# A nanobody against a Streptosporangiales carrier domain-containing protein

The target is a carrier domain-containing protein from Streptosporangiales.

Target sequence: MDQRTIEDLIIELVARDIRTDPESLRDRLEQTGDELPIDSLLAAEVVARLEAQCGVKLPTTAETARALRSVRDFAAIVLDLITAAARDQRVREGA

Starting nanobody, numbered sequentially along the chain: QVQLVESGGGLVQPGRSLRLSCAASGYPISILVMAWYRQAPGKQRELVASIRVNGAAKYADSVKGRFTISRDNGKNTVYLQMNSLKPEDTAVYYCNVPDDPYWGQGTQVTVSS

Predicted complex (target, then binder):
């Protein structure tokens, strides 16, 4: 499991919502330094879908909100959460 | 974007077993919650089982103890082992990722004597 796989998922989710193909969005991000073309409402929608699809919950902090503007920073948070959730699964299942 | 193809359905007698497969392509399932759903004629699609990235599974009450969901990330495939099948299990079975609006063709399971 690596960060690039999660970056690709974020790109696919964002591309769907802005009605462009994922390759075009990927090229744009490479040229503009990873800045996602999303406002705060679209970011919330992408976060909710990503949380459902990966089985994680992103913190509602200002640091997280700032990170969501960068596909790299967004994916880094998600990777940390997936790794942590895997480690803590026994607690969530009602051990 | 992930493409999912369901297979393994068929006509079987009550009490028998089937194993469904969900072959994913275009994207690795290793970071995804994967799930099986079913839809009987005239009913809404319902969640049957889900499996998290770490292998933890959840089941609908109606199938607990009889069905087992599993994943093989190396084959990019999810399975549903269905034991002790009942006529009430008759449905089209679909695999999907939660909150994804795109559905495949599914695979028909018919349990009848």
């Amino acid at each position: 499991m690596d960060q690039r796989t999660i970056e690709d998922l974020i790109i696919e989710l964002v591309a769907r919502d802005i009605r462009t193909d994922p390759e075009s969005l990927r090229d744009r991000l490479e040229q503009t330094g990873d800045e996602l073309p999303i406002d705060s409402l679209l970011a919330a929608e992408v976060v909710a879908r990503l949380e459902a699809q990966c089985g994680v919950k992103l913190p509602t902090t200002a640091e997280t909100a700032r990170a969501l503007r960068s596909v790299r920073d967004f994916a880094a948070i998600v990777l940390d959460l997936i790794t942590a959730a895997a480690r803590d699964q026994r607690v969530r299942e009602g051990a | 974007q992930v493409q999912l193809v369901e297979s393994g359905g068929g006509l079987v007698q009550p009490g028998r077993s089937l194993r469904l497969s969900c072959a994913a392509s275009g994207y690795p399932i290793s970071i995804l919650v994967m799930a099986w759903y079913r839809q009987a004629p005239g009913k809404q699609r319902e969640l049957v089982a889900s499996i998290r990235v770490n292998g933890a599974a959840k089941y609908a009450d109606s199938v607990k103890g009889r069905f087992t969901i599993s994943r093989d990330n190396g084959k990019n495939t999810v399975y549903l082992q269905m034991n002790s099948l009942k006529p009430e299990d008759t449905a089209v079975y679909y695999c999907n990722v939660p909150d994804d609006p795109y559905w495949g063709q599914g695979t028909q399971v018919t349990v009848s004597s």

Every structure and every change in binding here is a computer prediction, not a measurement.

## The CDR1 contacts

We begin with Val33Ala. The binder's Val33, in CDR1, rests against the target's Gln53 and Cys54 and shares a backbone-to-backbone hydrogen bond with Gln53. The resulting nanobody is predicted to be a far looser binder than the starting one, which remains our working design. The variant has no reliable placement on the target. Alanine can still offer the backbone bond, so the likely loss is the packing of valine's two methyl groups.

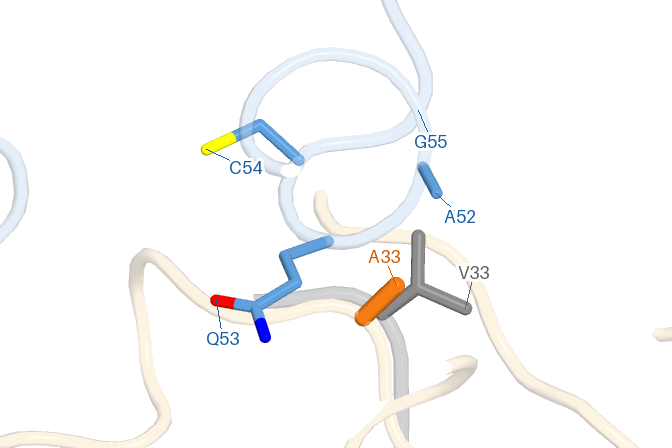
Val33Ala overlaid on the earlier pose near the target's Gln53 and Cys54, with the old side chain gray, the new one orange and target residues blue. Only one of the repeated predictions is pictured each time, with dashes for its possible hydrogen bonds; only those that persist from model to model count as bonds in the text.

Next we pair Ile31Gln with Asp100Ser. The binder's Ile31 lies on a largely nonpolar target patch of Met1, Thr5, Ile6, Leu9 and Ile82, while Asp100, in CDR3, forms a salt bridge with the target's Arg16. Applied to the working design, the pair strongly disfavors predicted binding, and no dependable pose emerges. We have put an amide on a greasy surface and removed a charge partner, and either could be responsible.

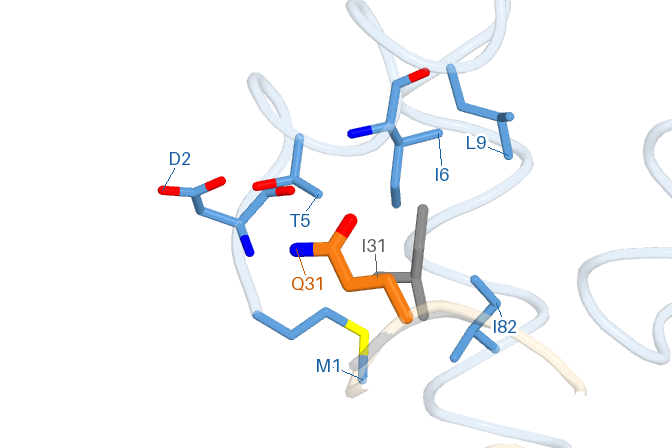
Ile31Gln overlaid on the earlier pose, with the target's Met1, Thr5, Ile6, Leu9 and Ile82.

## CDR3 and its neighbors on the target

Now consider Pro98Ala. The binder's Pro98 leans on the target's Ala52, and its backbone hydrogen-bonds to the target's Gln53. Following this mutation, the nanobody is expected to bind more strongly, so we carry Ala98 forward. The alanine only grazes those two residues, and the binder's Ile31 loses touch with the target's Leu9. The contacts do not explain the gain, though removing the proline ring may let the loop settle more comfortably.

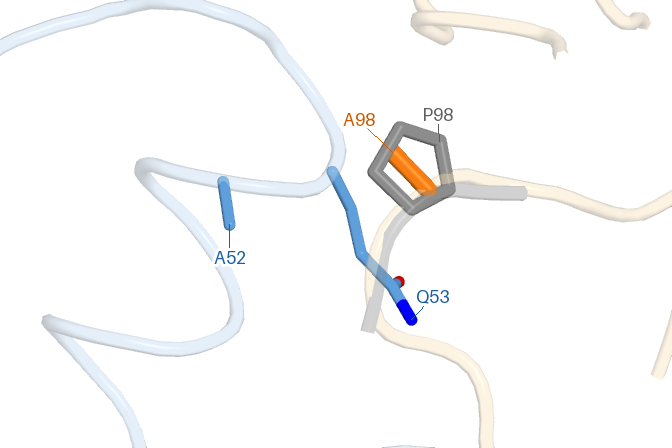
Pro98Ala beside the target's Ala52 and Gln53.

Staying in CDR3, we try Ala98Thr with Pro101Gly. Both old residues make only glancing contact, Ala98 with the target's Ala52 and Gln53, and Pro101 with its Arg16. Were the binder to take on both, the predicted result would be a large loss of binding. We get no trustworthy complex to inspect. A branched threonine and a flexible glycine could each change the loop's shape, so light contact need not mean freedom to mutate.

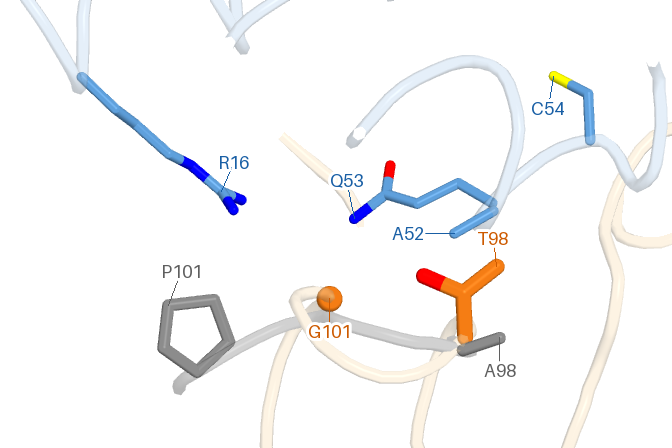
Ala98Thr and Pro101Gly overlaid on the earlier pose, with the target's Arg16, Ala52 and Gln53.

The next trial combines Pro101Glu and Tyr102Arg. The binder's Pro101 skims the target's Arg16, and Tyr102 lies against that same arginine. Predicted engagement of the target intensifies, and both mutations join the working design. Arg102 forms a salt bridge with the target's Glu12, although it also sits close to the like-charged Arg16. Glu101 just reaches the target's Arg49. Better charge matching is a plausible reason, but we cannot divide the credit.

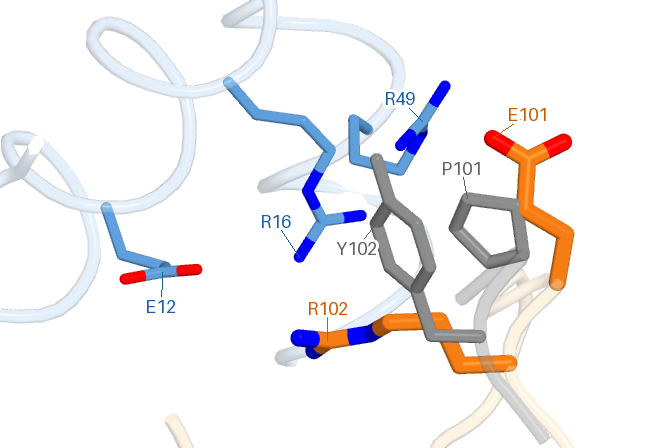
Pro101Glu and Tyr102Arg, with the target's Glu12, Arg16 and Arg49.

## The nonpolar patch and the target's middle helix

We turn to Ile31Val with Asp100Glu. At this stage the binder's Ile31 contacts the target's Met1 and Ile82, while Asp100 has a salt bridge to the target's Arg16 and a hydrogen bond to its Gln53. The resulting variant is modelled as a tighter binder and becomes the working design.

Val31 sits against the target's Met1, Thr5, Ile6 and Ile82, and Glu100 keeps both of the aspartate's interactions. Elsewhere, the binder's Asn54 gains a hydrogen bond to the backbone of the target's Asp88, and Glu101 gains a salt bridge to the target's Arg49. Each mutation preserves the chemistry while changing the length, and together they seem to seat the whole nanobody better.

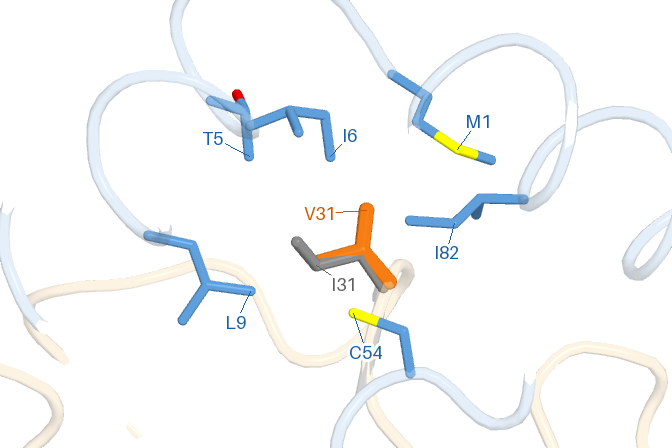
Ile31Val among the target's Met1, Thr5, Ile6 and Ile82.

Now we take two CDR1 mutations, Pro28Asp and Val33Ile. The binder's Pro28 rests on the target's Thr5, and Val33 still holds the target's Gln53 and Cys54. Applied together, they heavily disfavor computed binding, and the variant finds no convincing position. Aspartate replaces a rigid ring with a negative charge near an acidic stretch of the target, while isoleucine adds bulk. This trial cannot separate those effects.

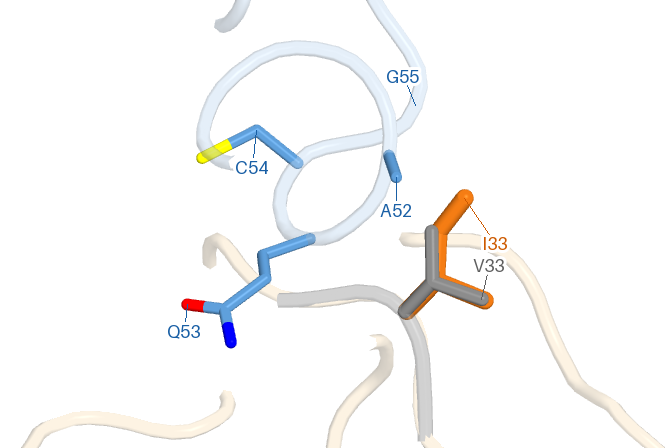
Val33Ile overlaid on the earlier pose, with the target's Gln53, Cys54 and Gly55.

Next come Val31Ser and Arg102Leu. The binder's Val31 covers the nonpolar patch around the target's Ile6 and Ile82. Arg102 no longer shows its bridge to the target's Glu12 but remains near the target's Arg16. Following these mutations, the nanobody is predicted to bind much more weakly, without a reliable pose. Leucine should relieve the charge repulsion, but any benefit may be outweighed by placing a small, polar serine on the patch.

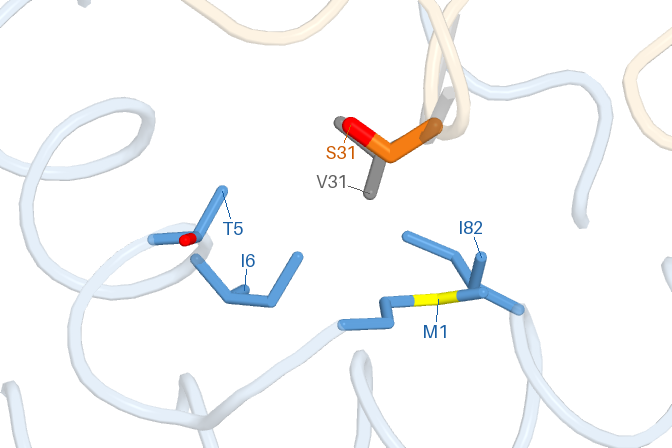
Val31Ser overlaid on the earlier pose, with the target's Met1, Thr5, Ile6 and Ile82.

Then we have Val33Leu with Glu101Lys. The binder's Val33 nestles against the target's Gln53 and Cys54, and Glu101 pairs with the target's Arg49. Were the binder to adopt both, we would expect a severe loss of binding. The arrangement of the complex becomes uncertain. Lysine would face a like charge where there was a salt bridge, and leucine, which branches farther from the backbone, may not fit valine's space.

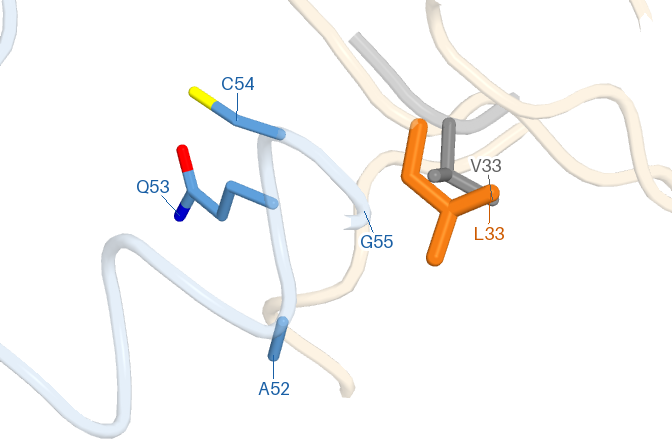
Val33Leu, with the target's Ala52, Gln53, Cys54 and Gly55.

## CDR2 and the target's C-terminal end

Val53Ala takes us into CDR2, where the binder's Val53 touches the target's Ala86. Predicted engagement wanes, so we keep valine. The alanine makes no lasting contact, and other interactions disappear too: the binder's Val31 with the target's Ile82, Asn54 with the target's Asp88, and Glu100 with the target's Gln53. One small nonpolar contact apparently helps position all three loops.

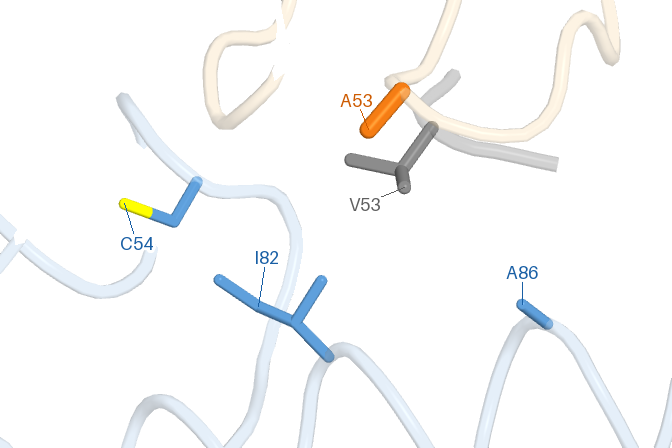
Val53Ala, with the target's Cys54, Ile82 and Ala86.

We follow with Leu32Val and Arg52Gln. The binder's Leu32, in CDR1, lies on the target's Gln53, while Arg52, in CDR2, only brushes the target's Gly55 and Arg92. This variant is predicted to be a much looser binder than the working design. Val32 touches the target's Leu9 as well as Gln53, and Gln52 has no steady partner. However, the binder's Tyr27 loses its hydrogen bond and packing with the target's Thr5, and Val33 stops packing against Gln53. CDR1 seems to have shifted, though either mutation could be the cause.

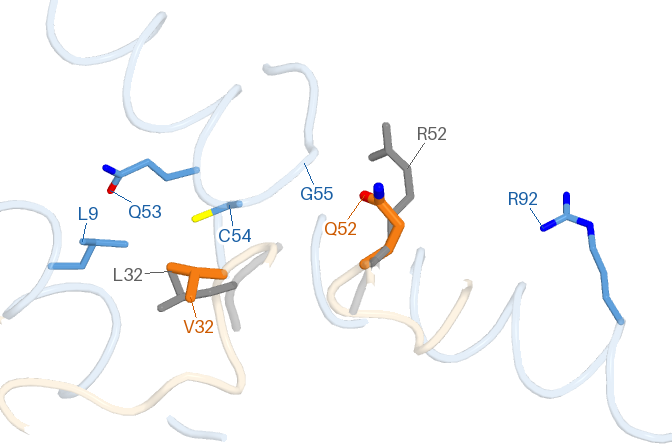
Leu32Val and Arg52Gln, with the target's Leu9, Gln53, Gly55 and Arg92.

Now we combine Asn54Gln and Glu101Gly. The binder's Asn54 contacts the target's Ala86 and hydrogen-bonds to the backbone of its Asp88, while Glu101 bridges to the target's Arg49. Applied to the working design, the pair disfavors modelled binding. Gln54 keeps the Ala86 contact but misses the hydrogen bond, perhaps because its amide sits farther out. Gly101 holds nothing steadily, and the binder's Asp99 loses its own bridge to Arg49. The binder's Val31 and Val53 also slip from the target's Ile82 and Ala86, respectively. Losses on both sides probably contribute.

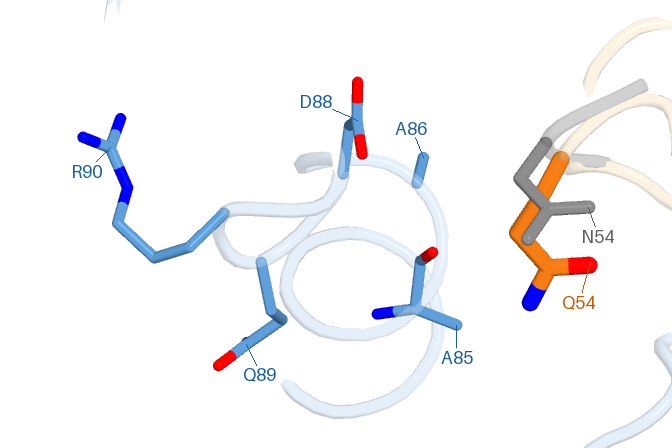
Asn54Gln, with the target's Ala86, Asp88 and Gln89.

## Around the target's Gln53

Consider Leu32Trp with Asp99Ser. The binder's Leu32 rests on the target's Gln53. Asp99 lies against the target's Arg49 and Ala52 and forms a salt bridge with the arginine. Following these mutations, predicted binding is far weaker, and no credible pose remains. Tryptophan may be too bulky for this spot, and serine cannot supply the charge that Arg49 favors.

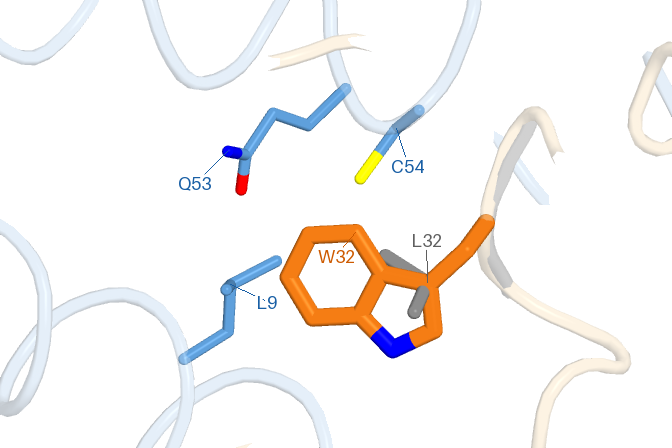
Leu32Trp overlaid on the earlier pose, with the target's Leu9, Gln53 and Cys54.

The next pair is Pro28Gln and Leu32Glu, replacing the binder residues that lie on the target's Thr5 and Gln53, respectively. Were the binder to take these on, it would be expected to lose a great deal of binding. The variant cannot be placed with confidence. Both mutations exchange nonpolar packing for flexible polar side chains, and glutamate may pay a price for being partly shielded from water.

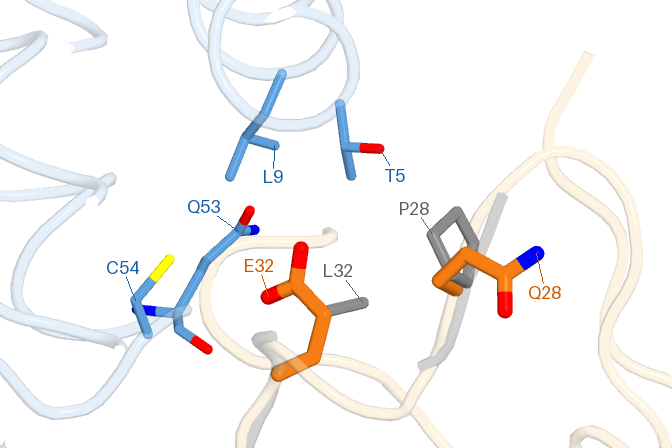
Pro28Gln and Leu32Glu overlaid on the earlier pose, with the target's Thr5, Leu9 and Gln53.

Here is Val33Ile on its own. The binder's Val33, remember, packs against the target's Gln53 and Cys54 and bonds to the Gln53 backbone. Computed engagement declines, though less steeply than when Pro28Asp came along. Ile33 keeps the backbone bond, but its packing moves to the target's Cys54 and Gly55. The binder's Tyr27 picks up the target's Asp8, while Asn54 and Glu100 lose their hydrogen bonds to the target's Asp88 and Gln53. Since alanine also fares poorly, this site seems closely sized for valine.

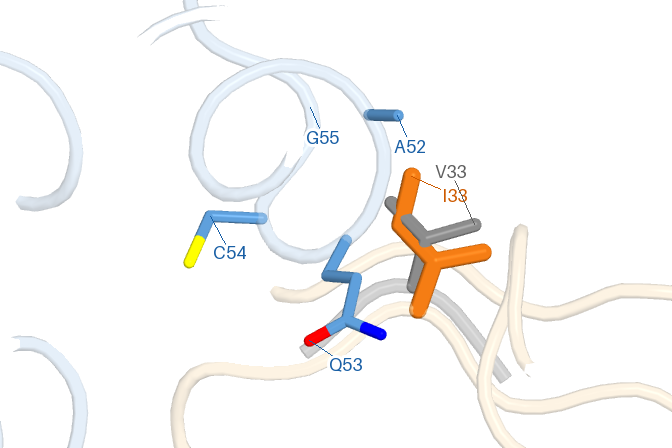
Val33Ile, with the target's Gln53, Cys54 and Gly55.

We now try Leu32Ile with Val33Glu, changing two adjacent binder residues that both lean on the target's Gln53. The result is predicted to be a far looser binder, with no dependable pose. Glutamate brings length and charge to a site that appears snug and uncharged, making it the likelier culprit, but isoleucine's different branching could matter too.

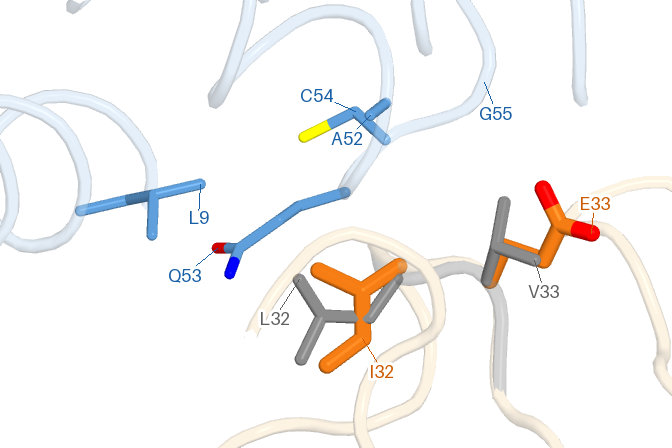
Leu32Ile and Val33Glu overlaid on the earlier pose, with the target's Leu9, Gln53 and Cys54.

## The target's terminal helices and Arg16

Next are Val31Ala and Asn54Arg. The binder's Val31 contacts the target's Met1, Thr5, Ile6 and Ile82, and Asn54 meets the target's Ala86 and the backbone of Asp88. Applied together, the mutations sharply disfavor predicted binding and leave the pose unresolved. Alanine may be too small to cover the patch, and arginine too long to reproduce asparagine's hydrogen bond.

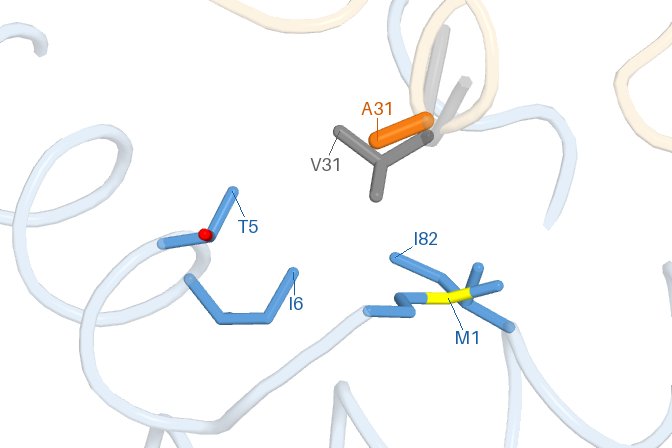
Val31Ala overlaid on the earlier pose, with the target's Met1, Thr5, Ile6 and Ile82.

Now take Tyr27Leu with Glu100Lys. The binder's Tyr27, in CDR1, lies on the target's Thr5 and Leu9 and hydrogen-bonds to the Thr5 backbone. Glu100 engages the target's Arg16 and Gln53. Following both mutations, the nanobody is modelled as binding much more weakly, and its placement is unreliable. Leucine lacks the ring and hydroxyl, while lysine would set a positive charge against Arg16. Either might suffice.

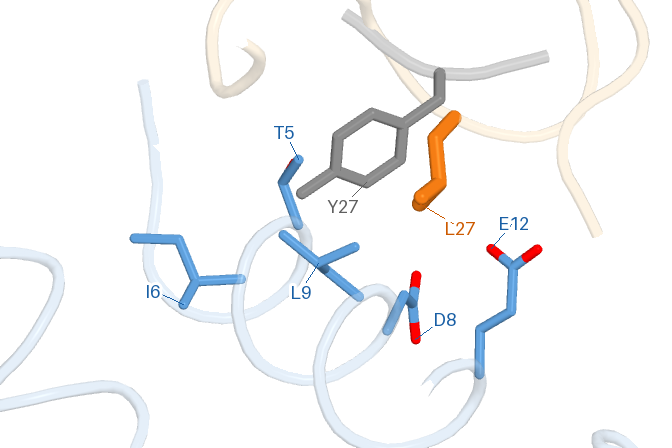
Tyr27Leu, with the target's Thr5, Asp8, Leu9 and Glu12.

Then comes Glu100Gln alone, at the binder residue that forms a salt bridge with the target's Arg16 and a hydrogen bond with its Gln53. Were the binder to take it on, the predicted result would be a large loss of binding. Gln100 loses the bridge and only grazes Gln53. The binder's Tyr27 gains the target's Asp8, but Val31, Val53 and Asn54 lose their links to the target's Ile6, Ala86 and Asp88, respectively. Glutamine is almost the same size as glutamate, so the negative charge is very likely what matters.

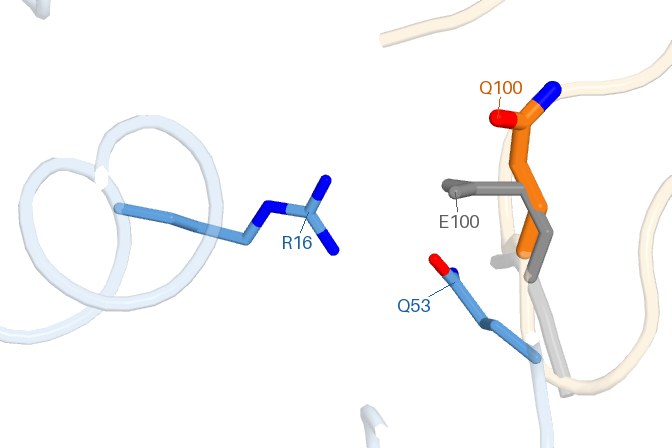
Glu100Gln, with the target's Arg16 and Gln53.

## The interface as a whole

The best design comes from the sixth trial and carries Ile31Val, Pro98Ala, Asp100Glu, Pro101Glu and Tyr102Arg. It is predicted to bind far better than the starting nanobody, with a confidently modelled interface.

Final sequence: QVQLVESGGGLVQPGRSLRLSCAASGYPISVLVMAWYRQAPGKQRELVASIRVNGAAKYADSVKGRFTISRDNGKNTVYLQMNSLKPEDTAVYYCNVADEERWGQGTQVTVSS

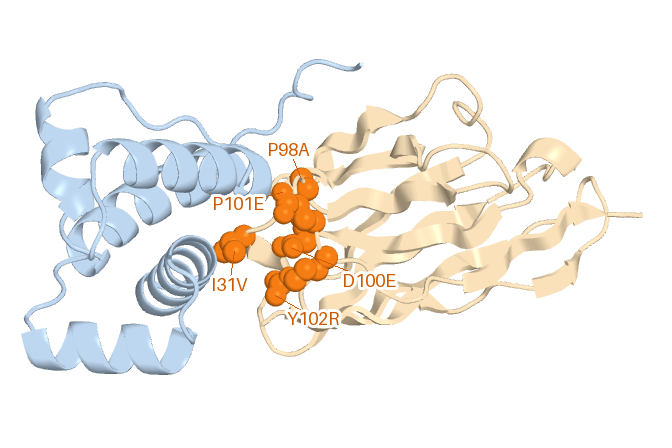
The final complex, with the target pale blue, the binder pale orange and the side chains that differ from the start as orange spheres.

So what does this target want? In CDR1, the predictions favor compact nonpolar side chains. The binder's Val33 fits against the target's Gln53 and Cys54, where both a smaller and a larger residue do worse. Val31 covers the patch of the target's Met1, Thr5, Ile6 and Ile82. The binder's Tyr27, Pro28 and Leu32 also seem worth keeping, although these positions, like 31, were changed only in pairs.

In CDR2, the predictions favor the binder's Val53 against the target's Ala86 and, less certainly, Asn54 reaching the target's Asp88 backbone.

In CDR3, they favor alanine over proline at 98, followed by a run of acids: Glu100 facing the target's Arg16, and Asp99 and Glu101 facing its Arg49. The evidence for charge is clearest at 100, while the binder's Arg102 has no demonstrated benefit of its own. The predictions argue against neutralizing or reversing those acids, putting polar groups on the nonpolar contacts, or resizing the valine at 33.